The target was an exonuclease domain-containing protein from Euteleostomi, possibly a single domain of it.

Target sequence: MAGSREVVAMDCEMVGLGPLRESGLARCSLVNVYGAVLYDKFIRPEGEITDYRTRVSGVTPQHMVGATPFAVARLEVPFPSSPTAAEL

Starting nanobody (VHH), numbered sequentially along the chain: QVQLVESGGGLVQAGGSLTLSCVASGRTDSINIMGWFRQAPGKEREFVAAIVWVTGDPNYADSVKGRFTISRDDAKNTVYLQMNSLKPEETAVYYCAALTYERAGSGWEYILYWGQGTQVTVSS

A model of the two together, with the target as the first chain:
């Protein structure tokens, strides 16, 4: 009851950046096992989006209007694929 | 490893105001988001408001926008919910929640901690 805890899953959507269409983060959400949404932001990746990958990502150009800059989003929540996480 | 203690609940007349507080203790350096949920009798627990700890960026359920304000005090590890223009249908137990990123087993996980809840009763 009081003081209970639960695991929350992070779900990310990626788009293609630059001429090589390398993956960049464009949406991040944190949702618990019961469906409560704790964080859900469209993120403006650093670099030019060359492939929205909308069919699988669900990300559209309209979502990028007013999206959270990547530098801000990484301060708000840790991303598992960060250089620090990869070195672990 | 995070403990949350809510306070400030009580009885208030419709149209009135009330401020809830939640103090976090323990491994508070791992907290990324704090927020408030509520649960009325016979209903599912629902999101009310949350604040991103580092940036102070708030978000609200549509039903409370313009009437409720979430804020934080870094020095006290405390989140507040100012509730104005309260409606009888907002009678519920209000729960504080804190989202952390911490080591669990062999990896890193997001863990959501819950407080015990504080009763808010809005009379007509």
């Amino acid at each position: 009851m009081a003081g209970s805890r639960e695991v929350v899953a992070m779900d990310c959507e990626m788009v293609g950046l630059g001429p090589l269409r390398e993956s960049g983060l464009a949406r991040c959400s944190l949702v618990n096992v019961y469906g409560a949404v704790l964080y859900d932001k469209f993120i403006r990746p650093e670099g030019e989006i060359t492939d929205y990958r909308t069919r699988v990502s669900g990300v559209t150009p309209q979502h990028m209007v007013g999206a959270t800059p990547f530098a801000v989003a990484r301060l708000e929540v840790p991303f598992p694929s960060s250089p620090t996480a990869a070195e672990l | 490893q995070v403990q949350l203690v809510e306070s400030g609940g009580g009885l208030v007349q419709a149209g009135g105001s009330l401020t809830l507080s939640c103090v976090a203790s323990g491994r508070t350096d791992s907290i990324n988001i704090m927020g408030w949920f509520r649960q009325a009798p016979g209903k599912e627990r629902e999101f009310v408001a949350a604040i991103v700890w580092v940036t102070g960026d708030p978000n609200y359920a549509d039903s409370v926008k313009g009437r409720f304000t979430i804020s934080r005090d870094d020095a006290k590890n405390t989140v507040y919910l100012q509730m104005n223009s309260l409606k009888p249908e907002e009678t519920a137990v209000y729960y504080c929640a804190a989202l952390t990123y911490e080591r669990a087993g062999s990896g890193w996980e997001y863990i959501l901690y819950w407080g015990q809840g504080t009763q808010v009763t809005v009379s007509s």

All structures and binding effects reported here were predicted by computation, and none was measured experimentally.

## Variant 1: E to W at position 109

The first variant changed E to W at position 109, in the binder's CDR3, where the glutamate lay against target V7. The predicted affinity was essentially unaltered, and the starting design remained the parent, the best design so far against which each variant was compared. W109 also rested on V7 and found no further partner. The large ring presumably had little more to bury here than the glutamate did.

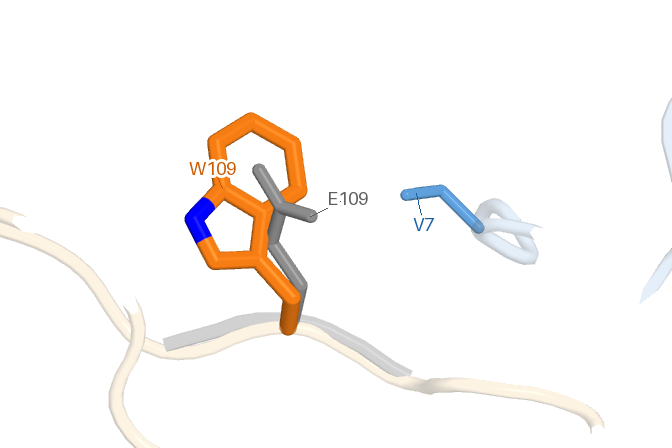
E to W at position 109 beside target V7, with the old side chain in gray, the new one in orange and target residues in blue. The close-ups each come from a single predicted structure, whose polar contacts are dashed; the description keeps to bonds found in a majority of the models.

## Variant 2: I to Y at position 111

This substitution, I to Y at position 111 in CDR3, replaced a side chain that contacted target R5 and V7. In the model, it left the binder about as good at binding the target, and it was not kept. Y111 had the same partners, while binder L112 gained a contact with target N32 and binder Y113 formed a hydrogen bond to target R5. These additions brought no clear benefit, and an aromatic ring seemed to cover this patch about as well as an aliphatic chain.

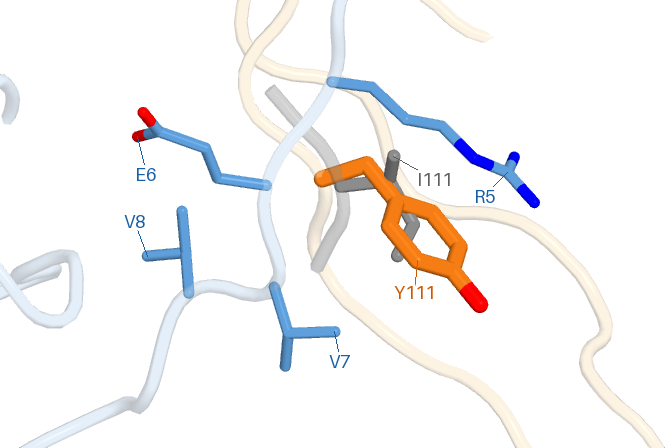
I to Y at position 111, with target R5, E6, V7 and V8.

## Variant 3: L to R at position 112

The next change in CDR3 was L to R at position 112. The leucine sat against target E6 and L38, and its backbone was hydrogen-bonded to that of E6. The parent was predicted to be by far the better binder and was retained. The variant could not be placed on the target with confidence, so its contacts were unknown. Although arginine might have paired with E6, the cost of burying a charge beside the nonpolar L38 probably dominated.

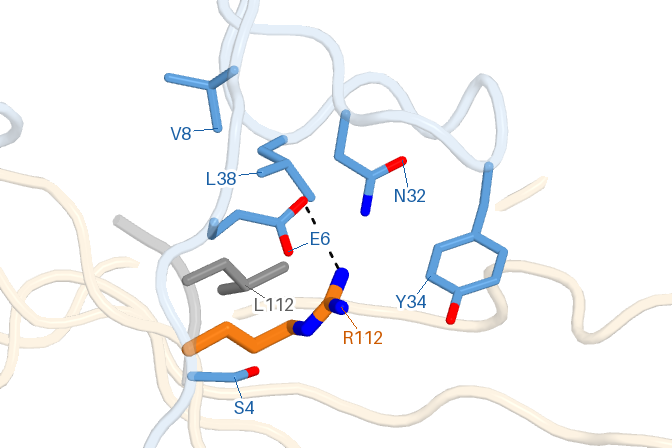
L to R at position 112, with target residues including E6, V8, N32 and L38.

## Variant 4: L to I at position 112

A second substitution at this site, L to I at position 112, exchanged the leucine that touched target E6 and L38 for its isomer. It was expected to weaken the complex and was discarded. I112 preserved the backbone hydrogen bond with E6, but its side chain left E6 and L38 and met target V8 instead. Isoleucine branches closer to the backbone, which probably directed its bulk away from L38. Nonpolar character alone did not appear sufficient here.

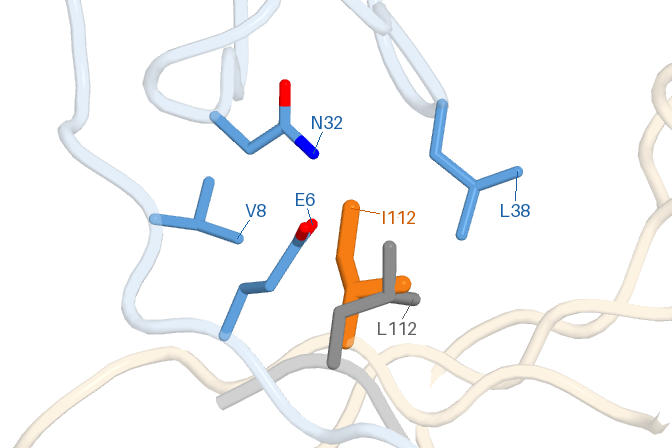
L to I at position 112, with target E6, V8, N32 and L38.

## Variant 5: V to I at position 54

In CDR2, V to I at position 54 lengthened a side chain that only grazed target L75. Predicted affinity stayed about level, and the parent was unchanged. I54 lay against target E76, on the same helix as L75. An extra methylene next to a charged residue at the margin of the interface probably buried too little nonpolar surface to matter.

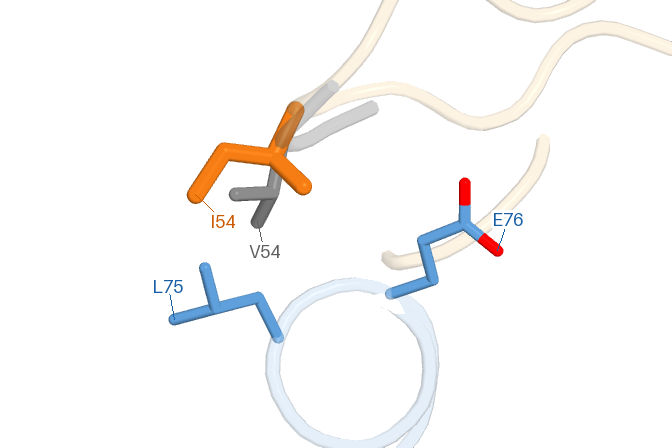
V to I at position 54, with target L75 and E76.

## Variant 6: I to R at position 111

This variant carried I to R at position 111, the CDR3 site in contact with target R5 and V7. In the model, it appeared far worse at binding the target and was dropped. No reliable binding geometry emerged. A likely cause was the positive charge introduced beside R5 and over the nonpolar V7, which would also explain why the bulky but neutral tyrosine had been tolerated.

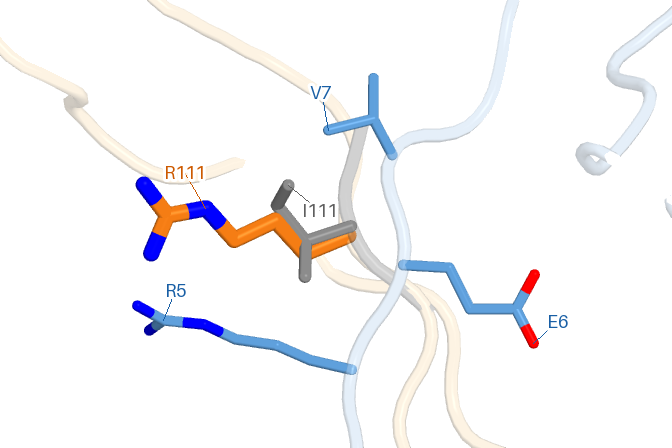
I to R at position 111, with target R5, E6 and V7.

## Variant 7: V to I at position 52

The substitution V to I at position 52, in CDR2, enlarged a residue that rested on target Y39 and E76. The variant was predicted to outperform the parent and became the new parent. I52 touched the same residues, so no new partner accounted for the gain. Its additional methylene may have filled the space between the Y39 ring and E76 more snugly.

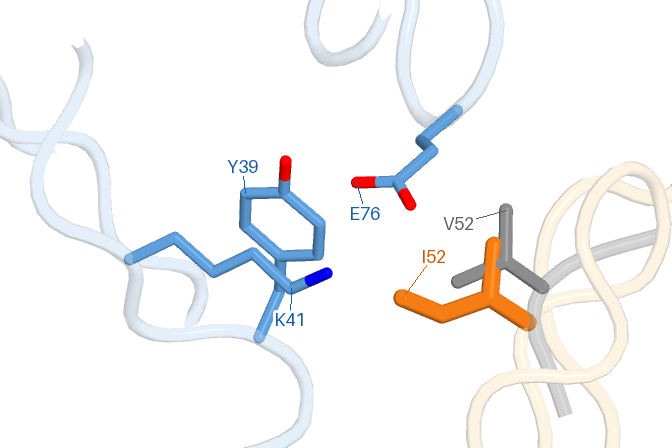
V to I at position 52, with target Y39, K41 and E76.

## Variant 8: Y to S at position 110

With I52 in place, CDR3 was changed from Y to S at position 110. The tyrosine lay among target V8, M10, L30 and P78, paired its backbone with that of V8, and formed a hydrogen bond to the backbone of P78. The substitution was expected to weaken the complex severely and was not adopted. The model gave no dependable placement of the variant. Serine retains a hydroxyl group, but it was probably too short either to fill this nonpolar pocket or to reach P78.

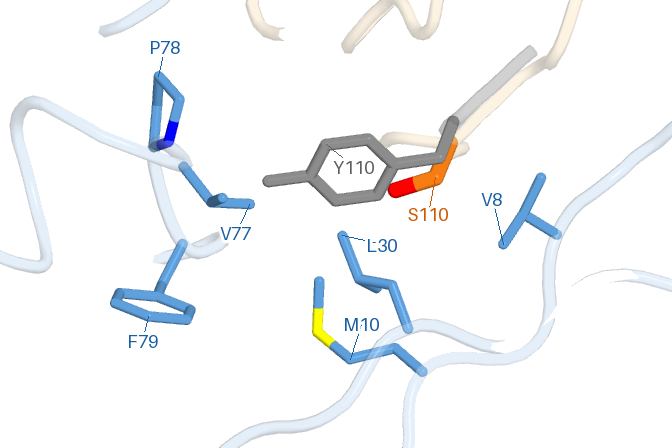
Y to S at position 110, with target V8, M10, L30, V77, P78 and F79.

## Variant 9: L to I at position 99

Near the base of CDR3, L to I at position 99 altered a side chain that contacted target V8 and L38 in the parent. Predicted affinity was reduced, and the leucine was kept. I99 still reached L38 but exchanged V8 for target L30. Elsewhere, binder L112 came against V8, and binder N32 formed a hydrogen bond to the backbone of target E76. The net loss despite these additions suggested that leucine's shape fitted the nonpolar surface better, although the contacts alone did not establish this.

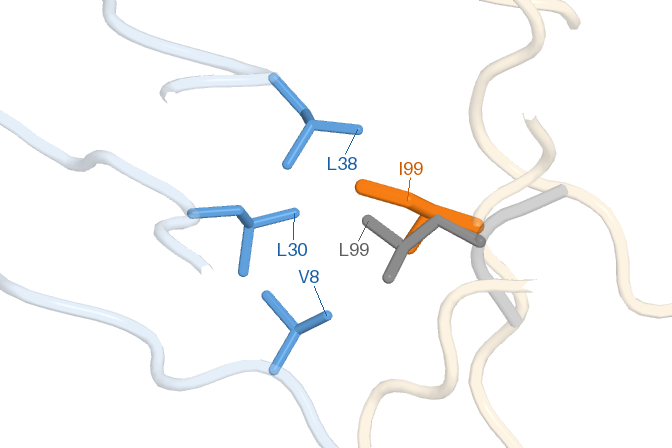
L to I at position 99, with target V8, L30 and L38.

## Variant 10: N to R at position 32

In the binder's CDR1, N to R at position 32 replaced an asparagine that made only marginal contact with target E76, V77 and P78. In the model, the change made the binder better at binding the target, and it was carried forward together with I52. R32 settled against P78, with no salt bridge to E76. The benefit may therefore have come from the long arginine side chain lying along the proline ring, a surface that asparagine scarcely reached.

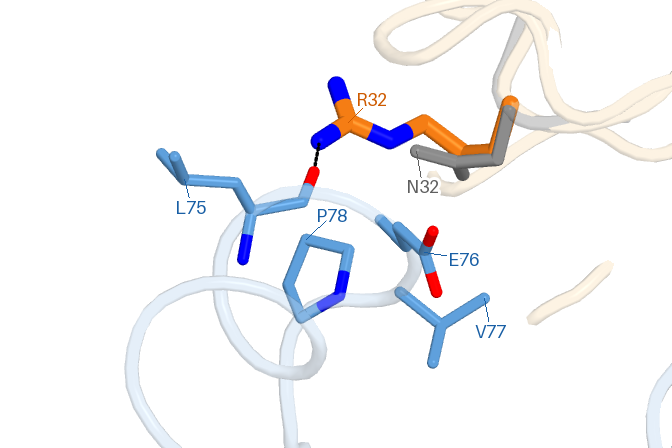
N to R at position 32, with target L75, E76, V77 and P78.

## Variant 11: Y to D at position 110

The new parent was modified by Y to D at position 110. The tyrosine now touched target V77 as well as V8, M10, L30 and P78, and kept its hydrogen bonds to the V8 and P78 backbones. The parent was predicted to remain much the stronger binder and was retained. How the variant might sit on the target was unresolved. Aspartate would leave much of the pocket empty and put a negative charge among nonpolar residues, and both effects probably counted against it.

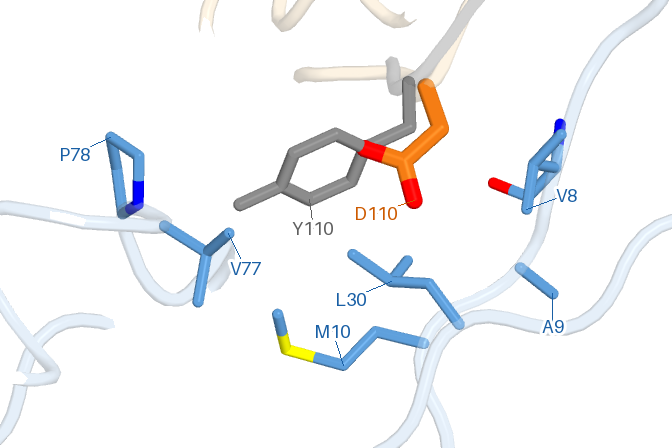
Y to D at position 110, with the variant laid onto the earlier design's pose beside target V8, A9, M10, L30, V77 and P78.

## Variant 12: E to D at position 109

The substitution E to D at position 109 shortened the acidic CDR3 side chain lying against target V7. It was expected to leave the strength of the complex about the same and was not kept. D109 only brushed V7. Since neither enlarging nor shortening this residue had a clear effect, its contact with V7 probably contributed little.

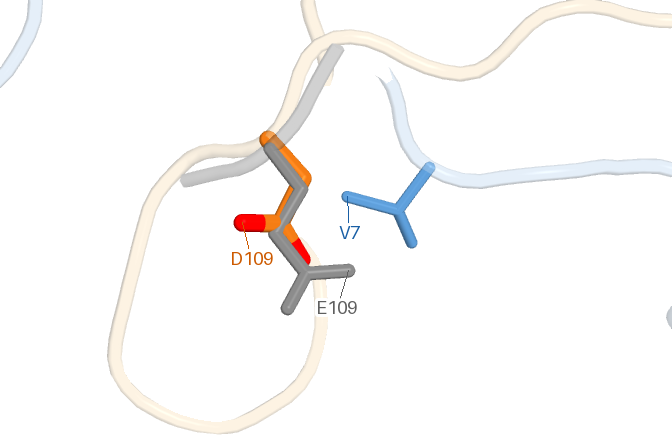
E to D at position 109, with target V7.

## Variant 13: Y to M at position 110

This variant introduced Y to M at position 110, replacing the ring enclosed by target V8, M10, L30, V77 and P78. Predicted affinity fell sharply, and the tyrosine stayed. The model could not settle on a bound arrangement. Methionine is sizeable and nonpolar, so a greasy side chain alone did not seem to satisfy the pocket. The flat, rigid ring, the hydroxyl able to bond to the P78 backbone, or both were probably needed.

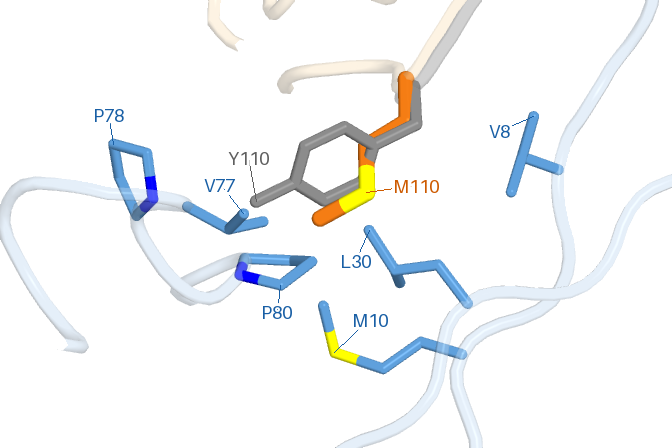
Y to M at position 110, with target V8, M10, L30, V77, P78 and P80.

## Variant 14: Y to S at position 110

The substitution Y to S at position 110 was repeated, now in the parent containing R32, where the tyrosine contacted target V8, M10, L30, V77 and P78. In the model, the variant was again far worse at binding the target, and it was set aside. Its position on the target was once more uncertain. R32, though also in contact with P78 in the parent, apparently could not compensate for an emptied pocket.

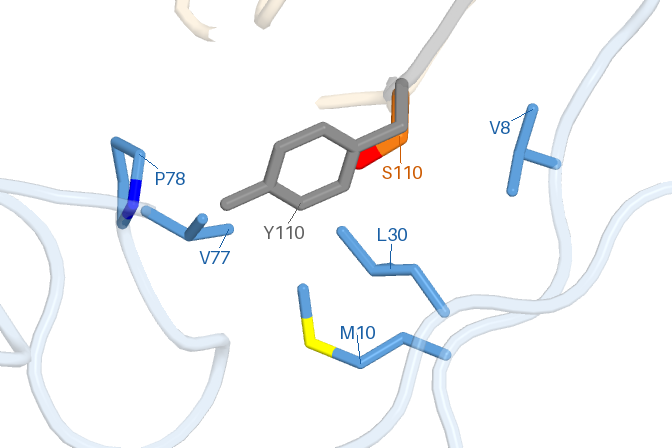
Y to S at position 110, with target V8, M10, L30, V77 and P78.

## Variant 15: L to M at position 112

The change L to M at position 112 replaced a CDR3 leucine that, in this parent, touched target E6, N32 and L38 and paired its backbone with that of E6. The variant was predicted to surpass the parent and took its place. M112 kept the backbone hydrogen bond and the contacts with E6 and L38, but no longer touched target N32. Binder framework residue F37 also gained a contact with target Y34.

The unbranched, flexible methionine may have fitted between E6 and L38 with less strain and let the framework settle closer. This reading was consistent with the other substitutions here, since isoleucine had lost L38 and arginine had brought a charge next to it.

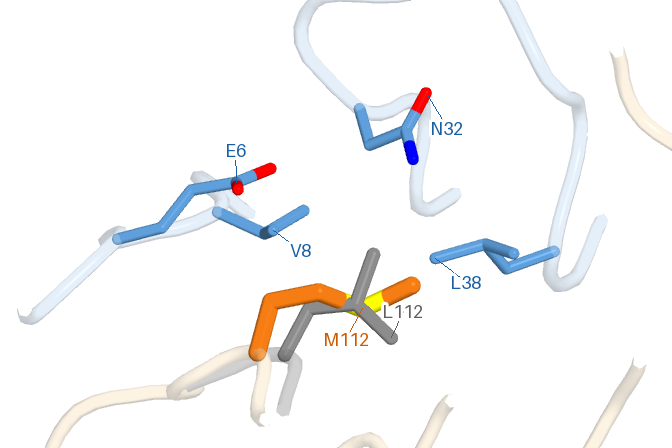
L to M at position 112, with target E6, V8, N32 and L38.

## Variant 16: Y to D at position 101

In the parent containing M112, Y to D at position 101 removed a CDR3 ring that rested on target P78. The substitution was expected to weaken the complex greatly and was not carried forward. D101 still touched P78. Binder E102 gained a salt bridge with target R5, binder W114 gained a backbone hydrogen bond with target G3, and binder E109 lost its contact with target V7.

Aromatic rings stack well against proline, whereas a small carboxylate covers little of it and is costly to remove from water. That difference probably outweighed the new polar contacts.

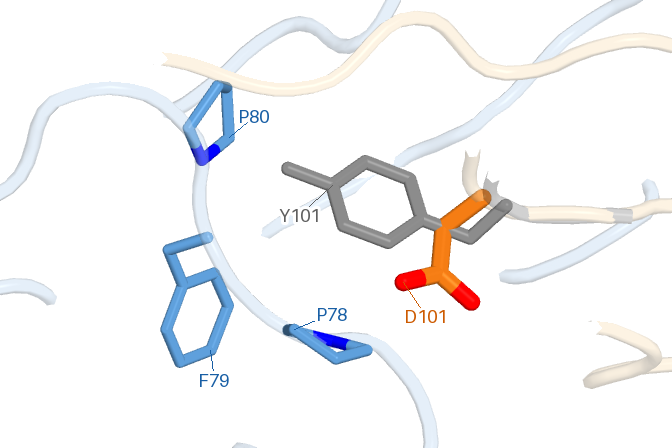
Y to D at position 101, with target P78, F79 and P80.

## Variant 17: E to D at position 109

The substitution E to D at position 109 was also examined in this parent, in which the glutamate formed a salt bridge with target R5 besides touching V7. The variant roughly matched the parent in predicted binding, and the glutamate was retained. D109 kept the contact with V7 but lost the salt bridge. That ion pair may have been worth little, as is common for those exposed to solvent.

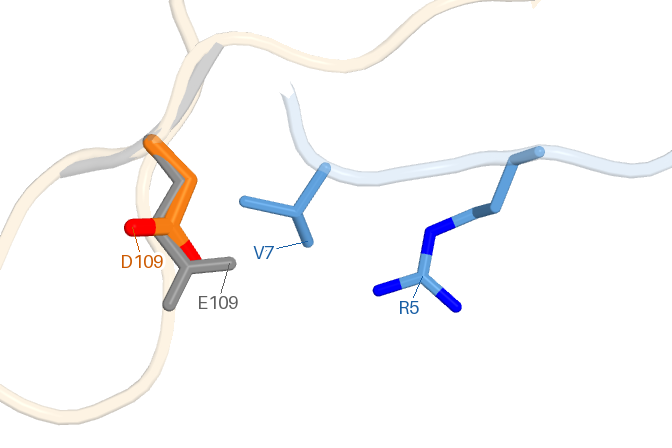
E to D at position 109, with target R5 and V7.

## Overall result and target preferences

The best design was variant 15, which combined V to I at position 52, N to R at position 32 and L to M at position 112. It was predicted to bind far better than the starting nanobody, and its interface was modelled with confidence.

Final sequence: QVQLVESGGGLVQAGGSLTLSCVASGRTDSIRIMGWFRQAPGKEREFVAAIIWVTGDPNYADSVKGRFTISRDDAKNTVYLQMNSLKPEETAVYYCAALTYERAGSGWEYIMYWGQGTQVTVSS

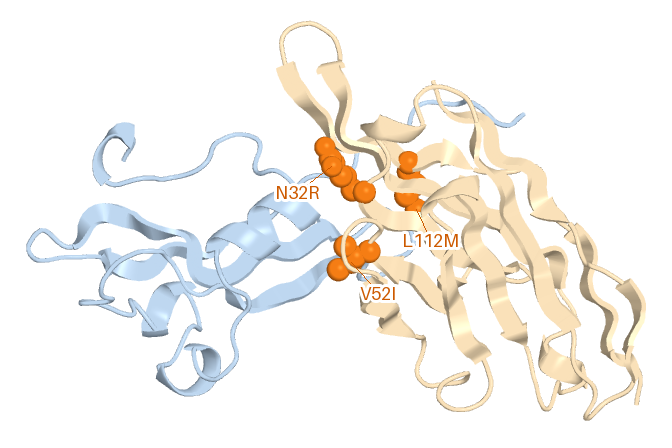
The whole final complex, with the target in pale blue, the binder in pale orange and the side chains that differ from the start as orange spheres.

The predictions favored a binder whose CDR3 paired with the target backbone at E6 and V8, through binder positions 112 and 110, and covered the adjacent nonpolar surface. Position 110 needed tyrosine, among the residues tried, in the pocket around target V8, M10, L30 and V77. Near target L38, methionine was preferred at binder position 112 and leucine at 99. Position 111 accepted a neutral aliphatic or aromatic side chain over target R5 and V7.

Target P78 was best covered by large side chains, tyrosine at binder position 101 and arginine at 32, while isoleucine at 52 suited target Y39 and E76. Binder positions 54 and 109 were indifferent to the changes tried. The final model also included binder T55 hydrogen-bonded to target E76, binder D57 in a salt bridge with target K41, and framework contacts around target Y34 and A36, but their importance was not tested.

The changes to avoid, according to the predictions, were arginine at binder position 111 or 112, serine, aspartate or methionine at 110, and aspartate at 101, all with large penalties. Isoleucine at 99 or 112 was also disfavored, though less severely.